Design review: a helical minibinder against a LysM domain-containing protein

The surface in question is mostly loop. On the LysM domain-containing protein from Pseudonocardiaceae, the 83-residue starting binder covered a stretch running from N81 to P87, where polar N81 and D83 sit beside greasy L84, I85 and M86. Around it lay L38, the turn from G52 to S54, and a helical patch offering S56, K57, D60 and W68. The binder met this surface with its first two helices. Helix 1 placed Q6, D9, I13, Q16 and M17 along the N81 to M86 side and L38, while helix 2 ran from Y30 to S45 across the rest. Both the structures and the verdicts on binding below come from computation; nothing was measured in a laboratory.

Target sequence: RQAPPAPAQQSAPVQQQQQQRSAPVQQQAAPAPVVVALPSSNPAGDYEIKAGDSLSKIADELKVEGGWAKLHELNKDFIPNADLIMPGMKIATK

Starting binder sequence: SFEERQGRDLEQILGQMLAAGASEEELVDYAAYAFQTLADNQMDSYRRRNGGDPRARRRLLRRLRRIRRANRRALRRVLRLLR

Modelled complex:
Amino acid sequence: RQAPPAPAQQSAPVQQQQQQRSAPVQQQAAPAPVVVALPSSNPAGDYEIKAGDSLSKIADELKVEGGWAKLHELNKDFIPNADLIMPGMKIATK
Amino acid sequence: SFEERQGRDLEQILGQMLAAGASEEELVDYAAYAFQTLADNQMDSYRRRNGGDPRARRRLLRRLRRIRRANRRALRRVLRLLR
Repeated sequence: RQAPPAPAQQSAPVQQQQQQRSAPVQQQAAPAPVVVALPSSNPAGDYEIKAGDSLSKIADELKVEGGWAKLHELNKDFIPNADLIMPGMKIATK
Repeated sequence: SFEERQGRDLEQILGQMLAAGASEEELVDYAAYAFQTLADNQMDSYRRRNGGDPRARRRLLRRLRRIRRANRRALRRVLRLLR
């Protein structure tokens, strides 16, 4: 019948906020530079990469002036290497 | 060199996929996709710059073979971590 009240109920909500700044669990103590080879979706993306796509194919389909190099420039903060993209990512096309 | 950088970039991505739980099949499939993407982009650039010049095409094919070997080495290094 003896239950220490309050102390155990602070399920550490404060600590969870600190974790949310980090990337997902897989890469916690990232060095100062982010892993630059890993591509990510552009929040301004208007096109979802499909299986089998390359930036050159997408540029041809959408008739992007300047081809794949233009698509890469539009997404350079999210795609460090134009040849290394992933289906499901979102990219900006304009 | 460009070829060495491409192999290093692929190895980093494969390593992160492995750390995130990717299977051997997924790693092999991505490496093949990454090479195809590079080949598409390089062929597009070749057509835009060279208009079908056969010497330039042969040089590009040799470069693609070197990159393919570098990518295979990167894939093998990561797959050893599964074994």

Each step below was built on the working design, meaning the best version so far, and its mutations were judged together.

1. The first step combined I13R, in helix 1, with Y30M, Y33S and L38M, in helix 2. In the starting design, I13 packed against target L84 and L38 against D83. Y30 packed against L84 and M86 and hydrogen-bonded to the backbone of I85; Y33 packed against G52, I85 and P87 and hydrogen-bonded to the backbone of D53. The predicted effect was strongly negative, and the starting binder remained the working design. The modelled complex was too uncertain for new contacts to be read. One likely factor is that serine is far too small to replace the packing of Y33.

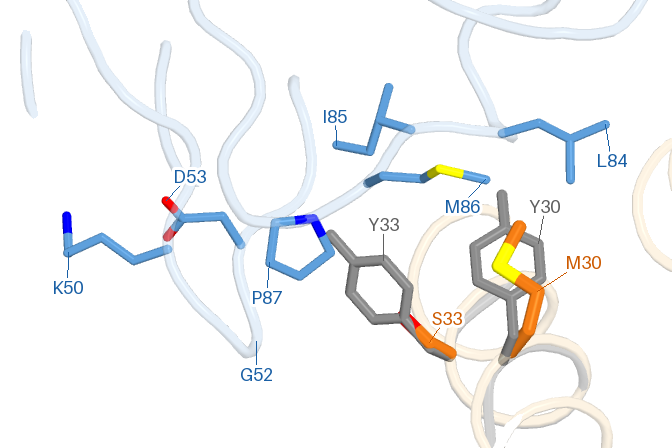
Close-up of Y33S and Y30M, laid onto the earlier design's pose, near target residues G52, D53, I85, M86 and P87, with old side chains gray, new ones orange and the target blue. Throughout, dashed lines are the polar contacts of just the one model drawn; the text goes by what most predictions agree on, which may be fewer bonds.

2. Next came D9E and Q12G in helix 1, with Y30R and Y33T in helix 2. D9 hydrogen-bonded to target N81, and Q12 had no steady contact. Y30 and Y33 held the contacts described in step 1. This variant was predicted to bind much worse, so nothing was carried forward. Again the model gave no trustworthy placement from which to read contacts. Threonine, like serine, lacks the aromatic ring that Y33 laid against the target, which may have contributed.

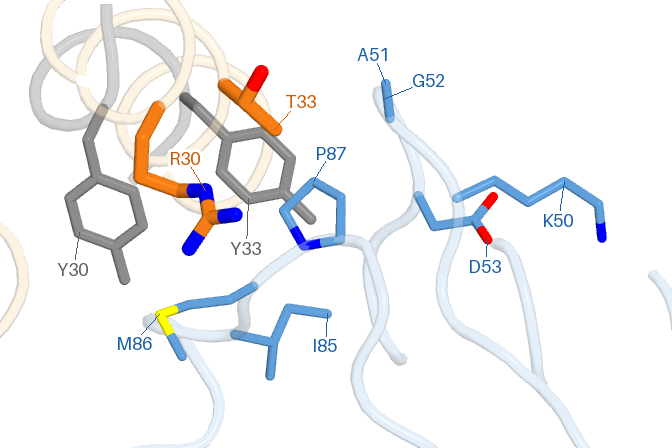
Close-up of Y33T and Y30R near target residues K50, A51, G52, D53, I85, M86 and P87.

3. This step joined I13A in helix 1 to T37Y, L38K and N41V in helix 2. I13 packed against L84, T37 against S54, D83 and I85, and L38 against D83. N41 was the busiest: its side chain hydrogen-bonded to S56 and D83 and to the backbone of S56 and A82, its own backbone bonded to W68, and it packed against W68. Predicted binding fell sharply, and the working design was unchanged. No reliable new contacts could be assigned. A plausible part of the cost is that valine's side chain cannot form the hydrogen bonds N41 made.

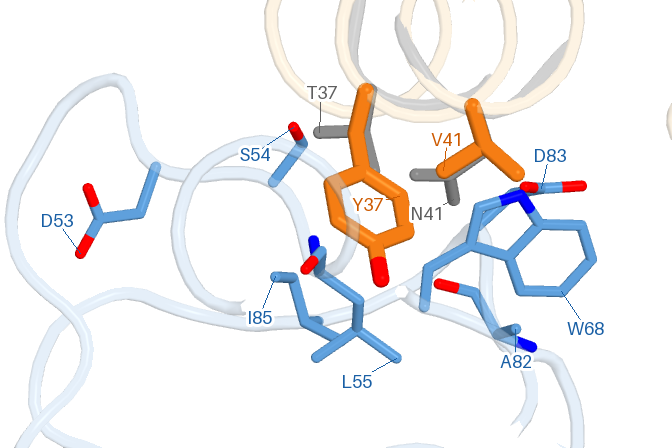
Close-up of T37Y and N41V, laid onto the earlier design's pose, near target residues S54, L55, W68, A82, D83 and I85.

4. Two helix 2 mutations were paired here, Y30L and D44T. Y30 still packed against L84 and M86 and bonded to the I85 backbone. D44 packed against S56 and W68, with its negative charge close to that of target D60. The pair was predicted to bind far worse and was dropped. The modelled interface was not settled enough to show what either new residue touched, so the cause stays open.

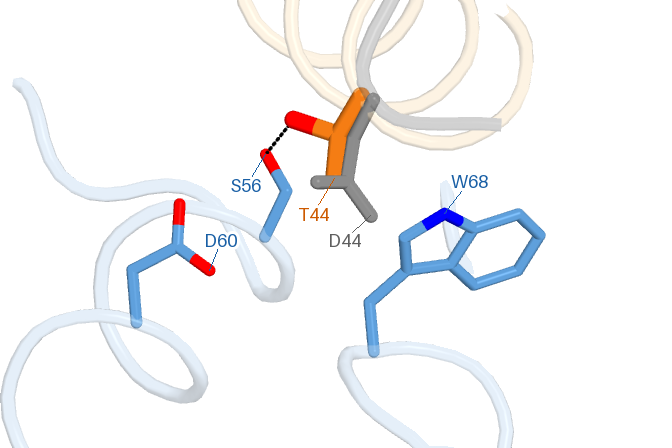
Close-up of D44T near target residues S56, D60 and W68.

5. Four mutations were made together: I13V in helix 1, A39V and D44G in helix 2, and A70H in helix 3. I13 packed against L84, and D44 sat against S56 and W68 near D60. A39 and A70 had no steady target contact. The predicted effect was positive, and all four mutations entered the working design. V13 now packed against A37 and L38, G44 only brushed S56, and the hydrogen bond from N41 to S56's side chain disappeared. V39 and H70 stayed clear of the target. Removing a negative charge near D60 may have helped, but D44T did that too in step 4, alongside Y30L, without benefit. No single mutation can be credited.

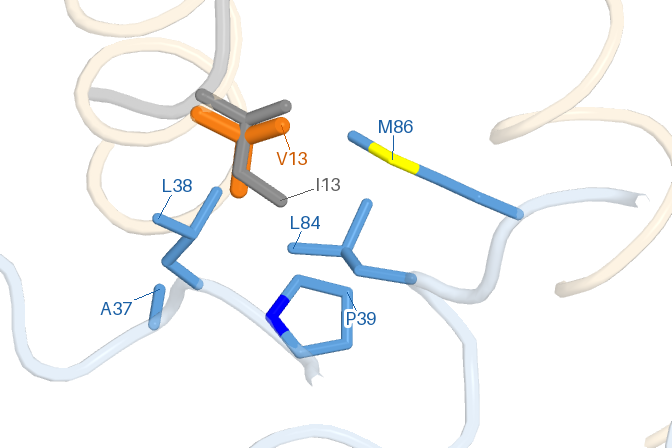
Close-up of I13V near target residues A37, L38, P39, L84 and M86.

6. Q16A in helix 1 was combined with A34G, T37I and L38K in helix 2. Q16 packed against target L38, A34 lightly met D83 and L84, T37 packed against S54, D83 and I85, and L38 lay against D83. The prediction was much worse binding, and the working design stood. Yet most contacts survived: A16 still met L38, I37 kept all three of T37's neighbors, and K38 even added a salt bridge to D83. G34 lost only its light touch on L84. The contacts do not explain so large a drop.

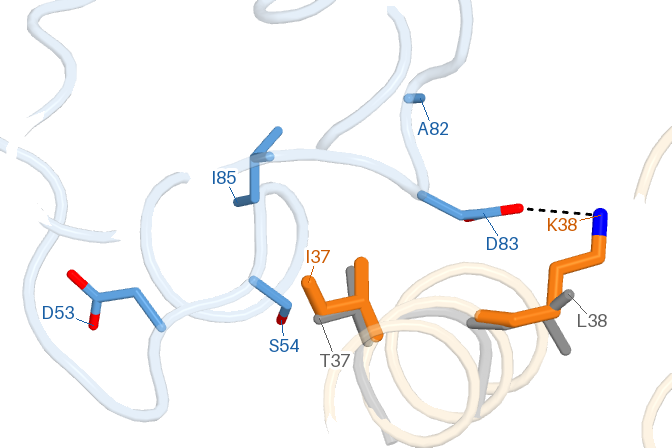
Close-up of T37I and L38K near target residues D53, S54, A82, D83 and I85.

7. Y33F and D40E, both in helix 2, were tested together. Y33 packed against G52, I85 and P87 and hydrogen-bonded to the D53 backbone. D40 packed against and hydrogen-bonded to S54, formed a salt bridge with K57, and bonded through its own backbone to S56. The pair was predicted to bind far worse, leaving the working design as it was. F33 kept the packing but not the hydrogen bond, while E40 lost the salt bridge and kept the rest. Phenylalanine has no hydroxyl, so the missing bond to D53 is a likely part of the cost.

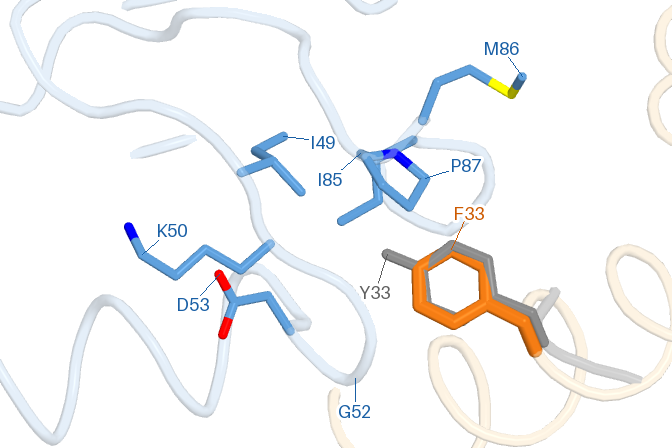
Close-up of Y33F near target residues I49, K50, G52, D53, I85, M86 and P87.

8. Y30R and L38A, again in helix 2, came next. Y30 packed against L84 and M86 and bonded to the I85 backbone, and L38 packed against D83. Predicted binding was essentially level with the working design, which was kept. R30 gave up the packing but held the hydrogen bond, A38 still met D83, and D9 gained packing against N81. Keeping those two contacts may be why little changed.

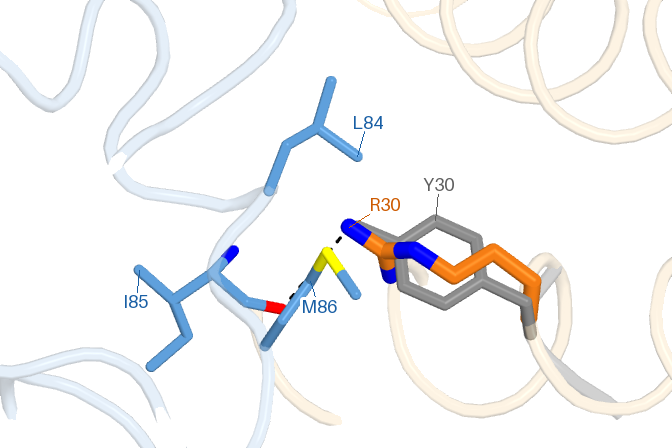
Close-up of Y30R, with the old binder laid onto the new pose, near target residues L84, I85 and M86.

9. T37N and L38V altered neighboring positions in helix 2. T37 packed against S54, D83 and I85, and L38 against D83. This pair was predicted to bind better, and both mutations were carried forward. N37 and V38 kept the same neighbors as the residues they replaced, while Y33 gained packing against D53. So modest a change in contacts does not account for the gain, and the two mutations cannot be separated.

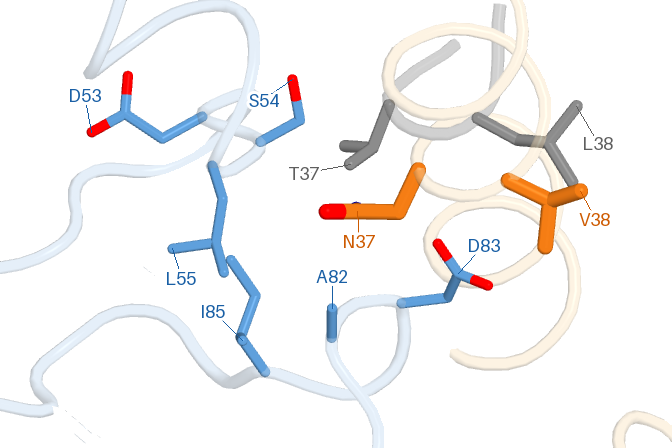
Close-up of T37N and L38V near target residues D53, S54, L55, A82, D83 and I85.

10. D40E and N41H were introduced side by side in helix 2. D40 packed against and hydrogen-bonded to S54, with a backbone bond to S56. N41's side chain bonded to D83 and to the backbone of S56 and A82, its own backbone bonded to W68, and it packed against W68. The predicted effect was negative, so neither was kept. E40 now paired with K57, and H41 packed more widely, but the bonds to W68 and the A82 backbone were gone. N37 lost its packing against I85, S45 its bond to W68, and R48 its packing against G66. Histidine's greater bulk may have disturbed this closely fitted patch.

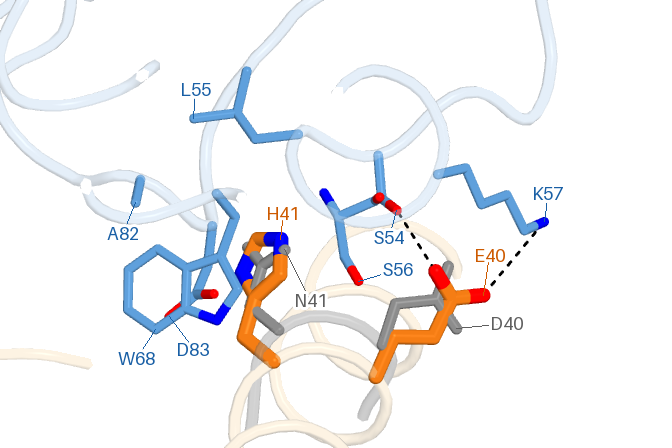
Close-up of N41H and D40E near target residues S54, S56, K57, W68, A82 and D83.

11. L10K in helix 1 was paired with N37S in helix 2. L10 made only slight contact with L84, while N37 packed against S54, D83 and I85. The variant was predicted to bind worse, and the working design held. K10 touched L84 as lightly as before. S37 hydrogen-bonded to the D83 backbone but no longer packed against S54 or I85, plausibly because serine is smaller than asparagine.

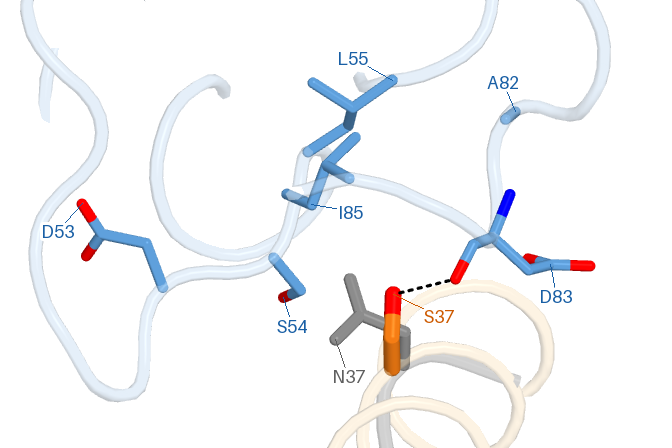
Close-up of N37S near target residues D53, S54, L55, A82, D83 and I85.

12. Both mutations here were in helix 1: D9E and L10Q. In the working design D9 packed against A37 and hydrogen-bonded to N81, and L10 lightly met L84. Predicted binding declined, and neither was adopted. E9 kept the bond to N81 but packed against V36 instead of A37, and Q10 packed more firmly against L84. Nearby, Q12 lost its packing and backbone hydrogen bond at A37, and V13 its packing there. Glutamate's extra length may have upset the contacts around A37.

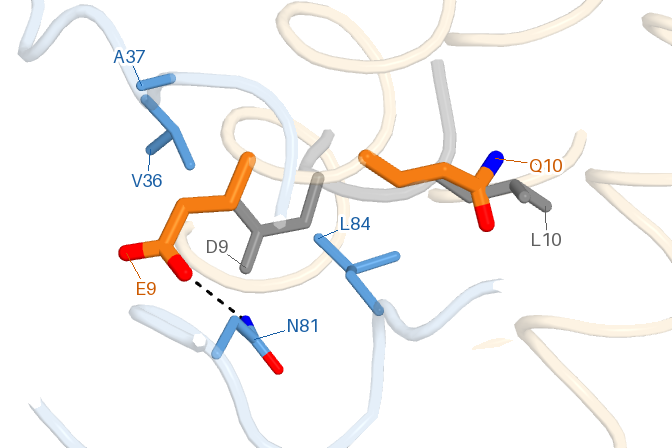
Close-up of D9E and L10Q near target residues V36, A37, N81 and L84.

13. V13Y and M17E in helix 1 were joined by Y30L and G44P in helix 2. V13 packed against A37 and L38, and M17 against M86. Y30 packed against L84 and M86 and bonded to the I85 backbone, and G44 lightly touched S56 and W68. The combination was predicted to bind much worse and was set aside. Y13 reached L38, P39, L84 and M86, but E17 only grazed M86, L30 had no steady contact, and P44 met S56 alone, slightly. Q12, S45 and R48 also lost contacts. Proline often disrupts a helix, which may have contributed.

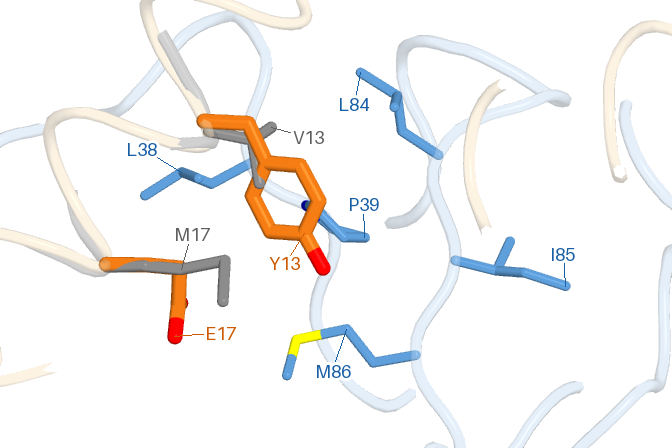
Close-up of V13Y and M17E, with the old binder laid onto the new pose, near target residues L38, P39, L84, I85 and M86.

14. Q6L in helix 1 was tried with Y33F in helix 2. Q6 hydrogen-bonded to N81 and D83. Y33 packed against G52, D53, I85 and P87 and bonded to the D53 backbone. The prediction was worse binding, with no change to the working design. L6 packed against L84 instead, and F33 lost both its hydrogen bond and its packing at D53. N37 picked up a bond to the D53 backbone, while Y30 lost L84. Leucine and phenylalanine cannot replace the lost side-chain hydrogen bonds, a likely reason for the decline.

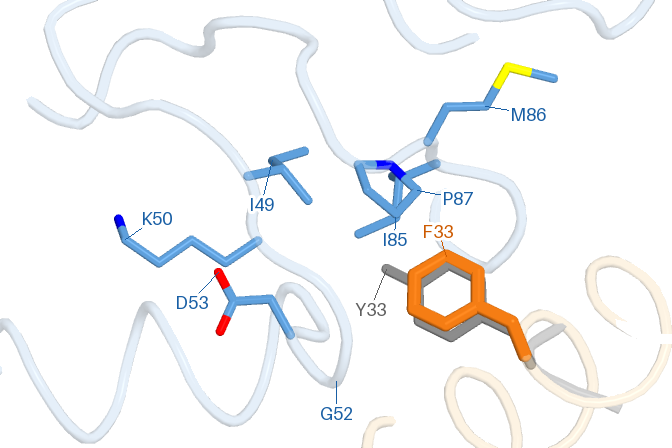
Close-up of Y33F near target residues I49, K50, G52, D53, I85, M86 and P87.

15. D9I and Q12E in helix 1 accompanied Y30F and N41G in helix 2. D9 packed against A37 and bonded to N81; Q12 packed against A37 and bonded to its backbone. Y30 and N41 held the contacts given in steps 13 and 10. Predicted binding dropped steeply, and the working design remained. The new complex could not be modelled with enough certainty to list contacts. Glycine has no side chain to make N41's hydrogen bonds, a probable contributor.

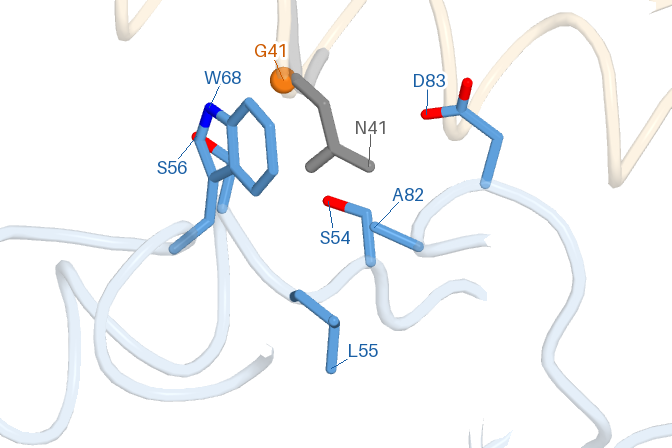
Close-up of N41G, laid onto the earlier design's pose, near target residues S54, S56, W68, A82 and D83.

16. This step brought together D9E and V13I in helix 1 and N37L and R48I in helix 2. D9 met A37 and N81, V13 packed against A37 and L38, N37 against S54, D83 and I85, and R48 against G66. The predicted effect was strongly negative, and none was retained. E9 kept N81 but moved its packing to V36, I13 turned to L84, I48 just touched G67, and Q12 lost A37. L37 kept all of N37's neighbors, so its greasy side chain beside polar S54 and D83 may have been a poor match.

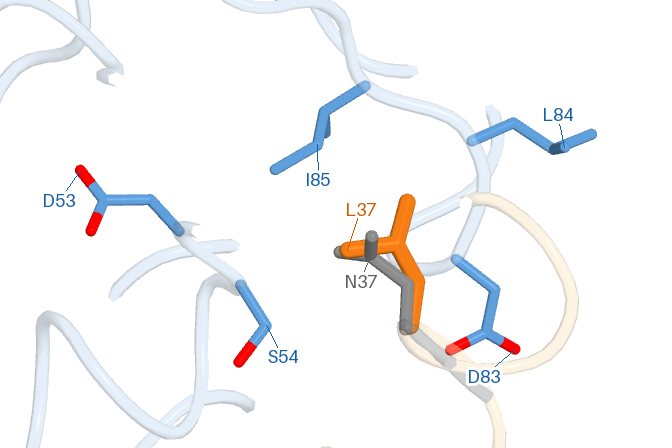
Close-up of N37L, with the old binder laid onto the new pose, near target residues D53, S54, D83, L84 and I85.

17. D9L in helix 1, N41H and R49D in helix 2, and N71F in helix 3 were combined. D9 packed against A37 and bonded to N81, and N41 held its network around S56, W68, A82 and D83. R49 and N71 had no steady contact. Far worse binding was predicted, and the working design stayed in place. L9 made only faint contacts, without the bond to N81. H41 spread over L55, S56, W68 and A82 but lost the A82 backbone bond; D49 and F71 remained off the target. Leucine's inability to hydrogen-bond to N81 may be part of the cause.

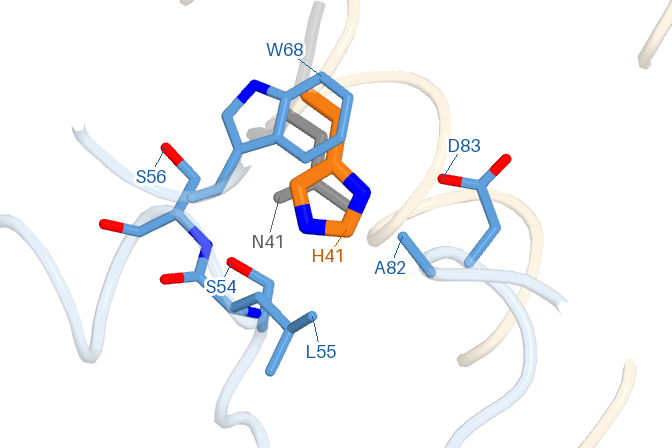
Close-up of N41H near target residues S54, L55, S56, W68, A82 and D83.

18. L10F in helix 1 was combined with Y30E, V38L and G44Y in helix 2. L10 lightly met L84, Y30 packed against L84 and M86 and bonded to the I85 backbone, V38 packed against D83, and G44 lightly touched S56 and W68. This set was predicted to bind much worse and was not carried on. F10 and L38 kept their predecessors' contacts, and Y44 packed against S56, G67 and W68. E30, however, only skimmed I85, M86 and P87, perhaps because a charged side chain suits that greasy ground poorly.

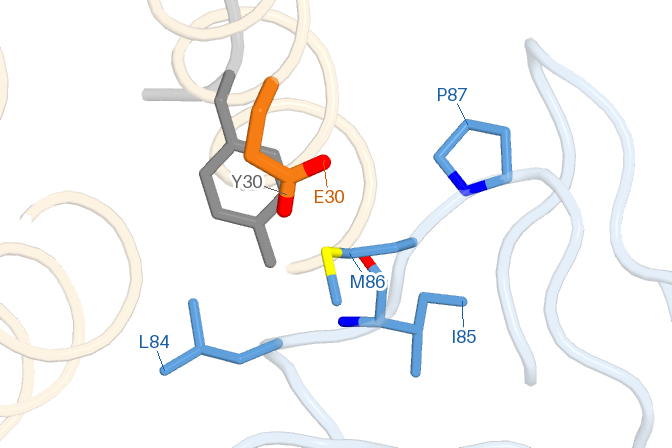
Close-up of Y30E near target residues L84, I85, M86 and P87.

19. Q16F in helix 1 was paired with Y30M in helix 2. Q16 packed against L38, and Y30 against L84 and M86 with its bond to the I85 backbone. The predicted effect was neutral, and the working design was kept. F16 packed against V35 and L38, M30 only lightly met L84, I85 and M86, and R48 lost G66. The binder also shifted on the target. The added greasy contact at V35 may have offset what Y30 gave up.

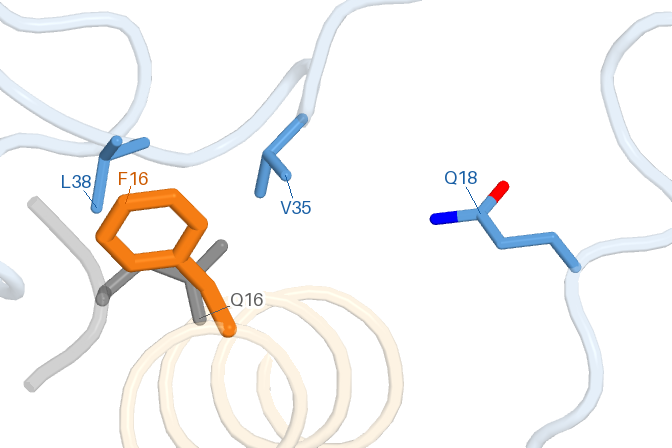
Close-up of Q16F near target residues V35 and L38.

The best design overall was therefore the one reached at step 9: the starting binder with I13V, T37N, L38V, A39V, D44G and A70H. It was predicted to bind far better than the start.

Final binder sequence: SFEERQGRDLEQVLGQMLAAGASEEELVDYAAYAFQNVVDNQMGSYRRRNGGDPRARRRLLRRLRRIRRHNRRALRRVLRLLR

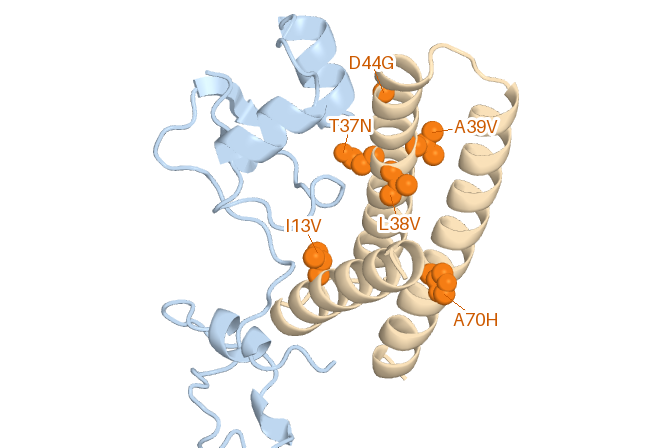
The whole final complex, with the target pale blue, the binder pale orange and the side chains that differ from the start shown as orange spheres.

What this target wants, as far as the predictions go, is a helix 2 that pairs aromatic packing with well-placed hydrogen bonds. Every mutation was tested in company, so these lessons are tentative. Position 33 favors tyrosine, which packs near G52, I85 and P87 and bonds to the D53 backbone; serine, threonine and phenylalanine all appeared only in weaker variants. Position 41 favors asparagine, which serves S56, W68, A82 and D83 at once; valine, glycine and histidine did not match it. Position 40 favors aspartate over the longer glutamate.

Position 37 seems to want a mid-sized polar side chain beside S54 and D83. Asparagine came with a gain, whereas tyrosine, isoleucine, leucine and serine came with declines. At 38, small valine or alanine against D83 looks safe. Tyrosine remains the favored choice at 30, although arginine and methionine each held level in one pairing. Position 44 currently favors glycine; threonine, proline and tyrosine all came with large declines.

On helix 1, the predictions favor polar Q6 and D9 near N81, Q12 at A37, and valine at 13 facing A37 and L38. Methionine at 17 suits M86, and position 16 tolerated phenylalanine in one pairing. What to avoid is greasy residues where N81, S54 or D83 need a polar partner, a charge in place of Y30 or M17 near M86, and the assumption that more contacts mean better binding: K38's salt bridge and Y44's wider packing both came in variants predicted to be much worse.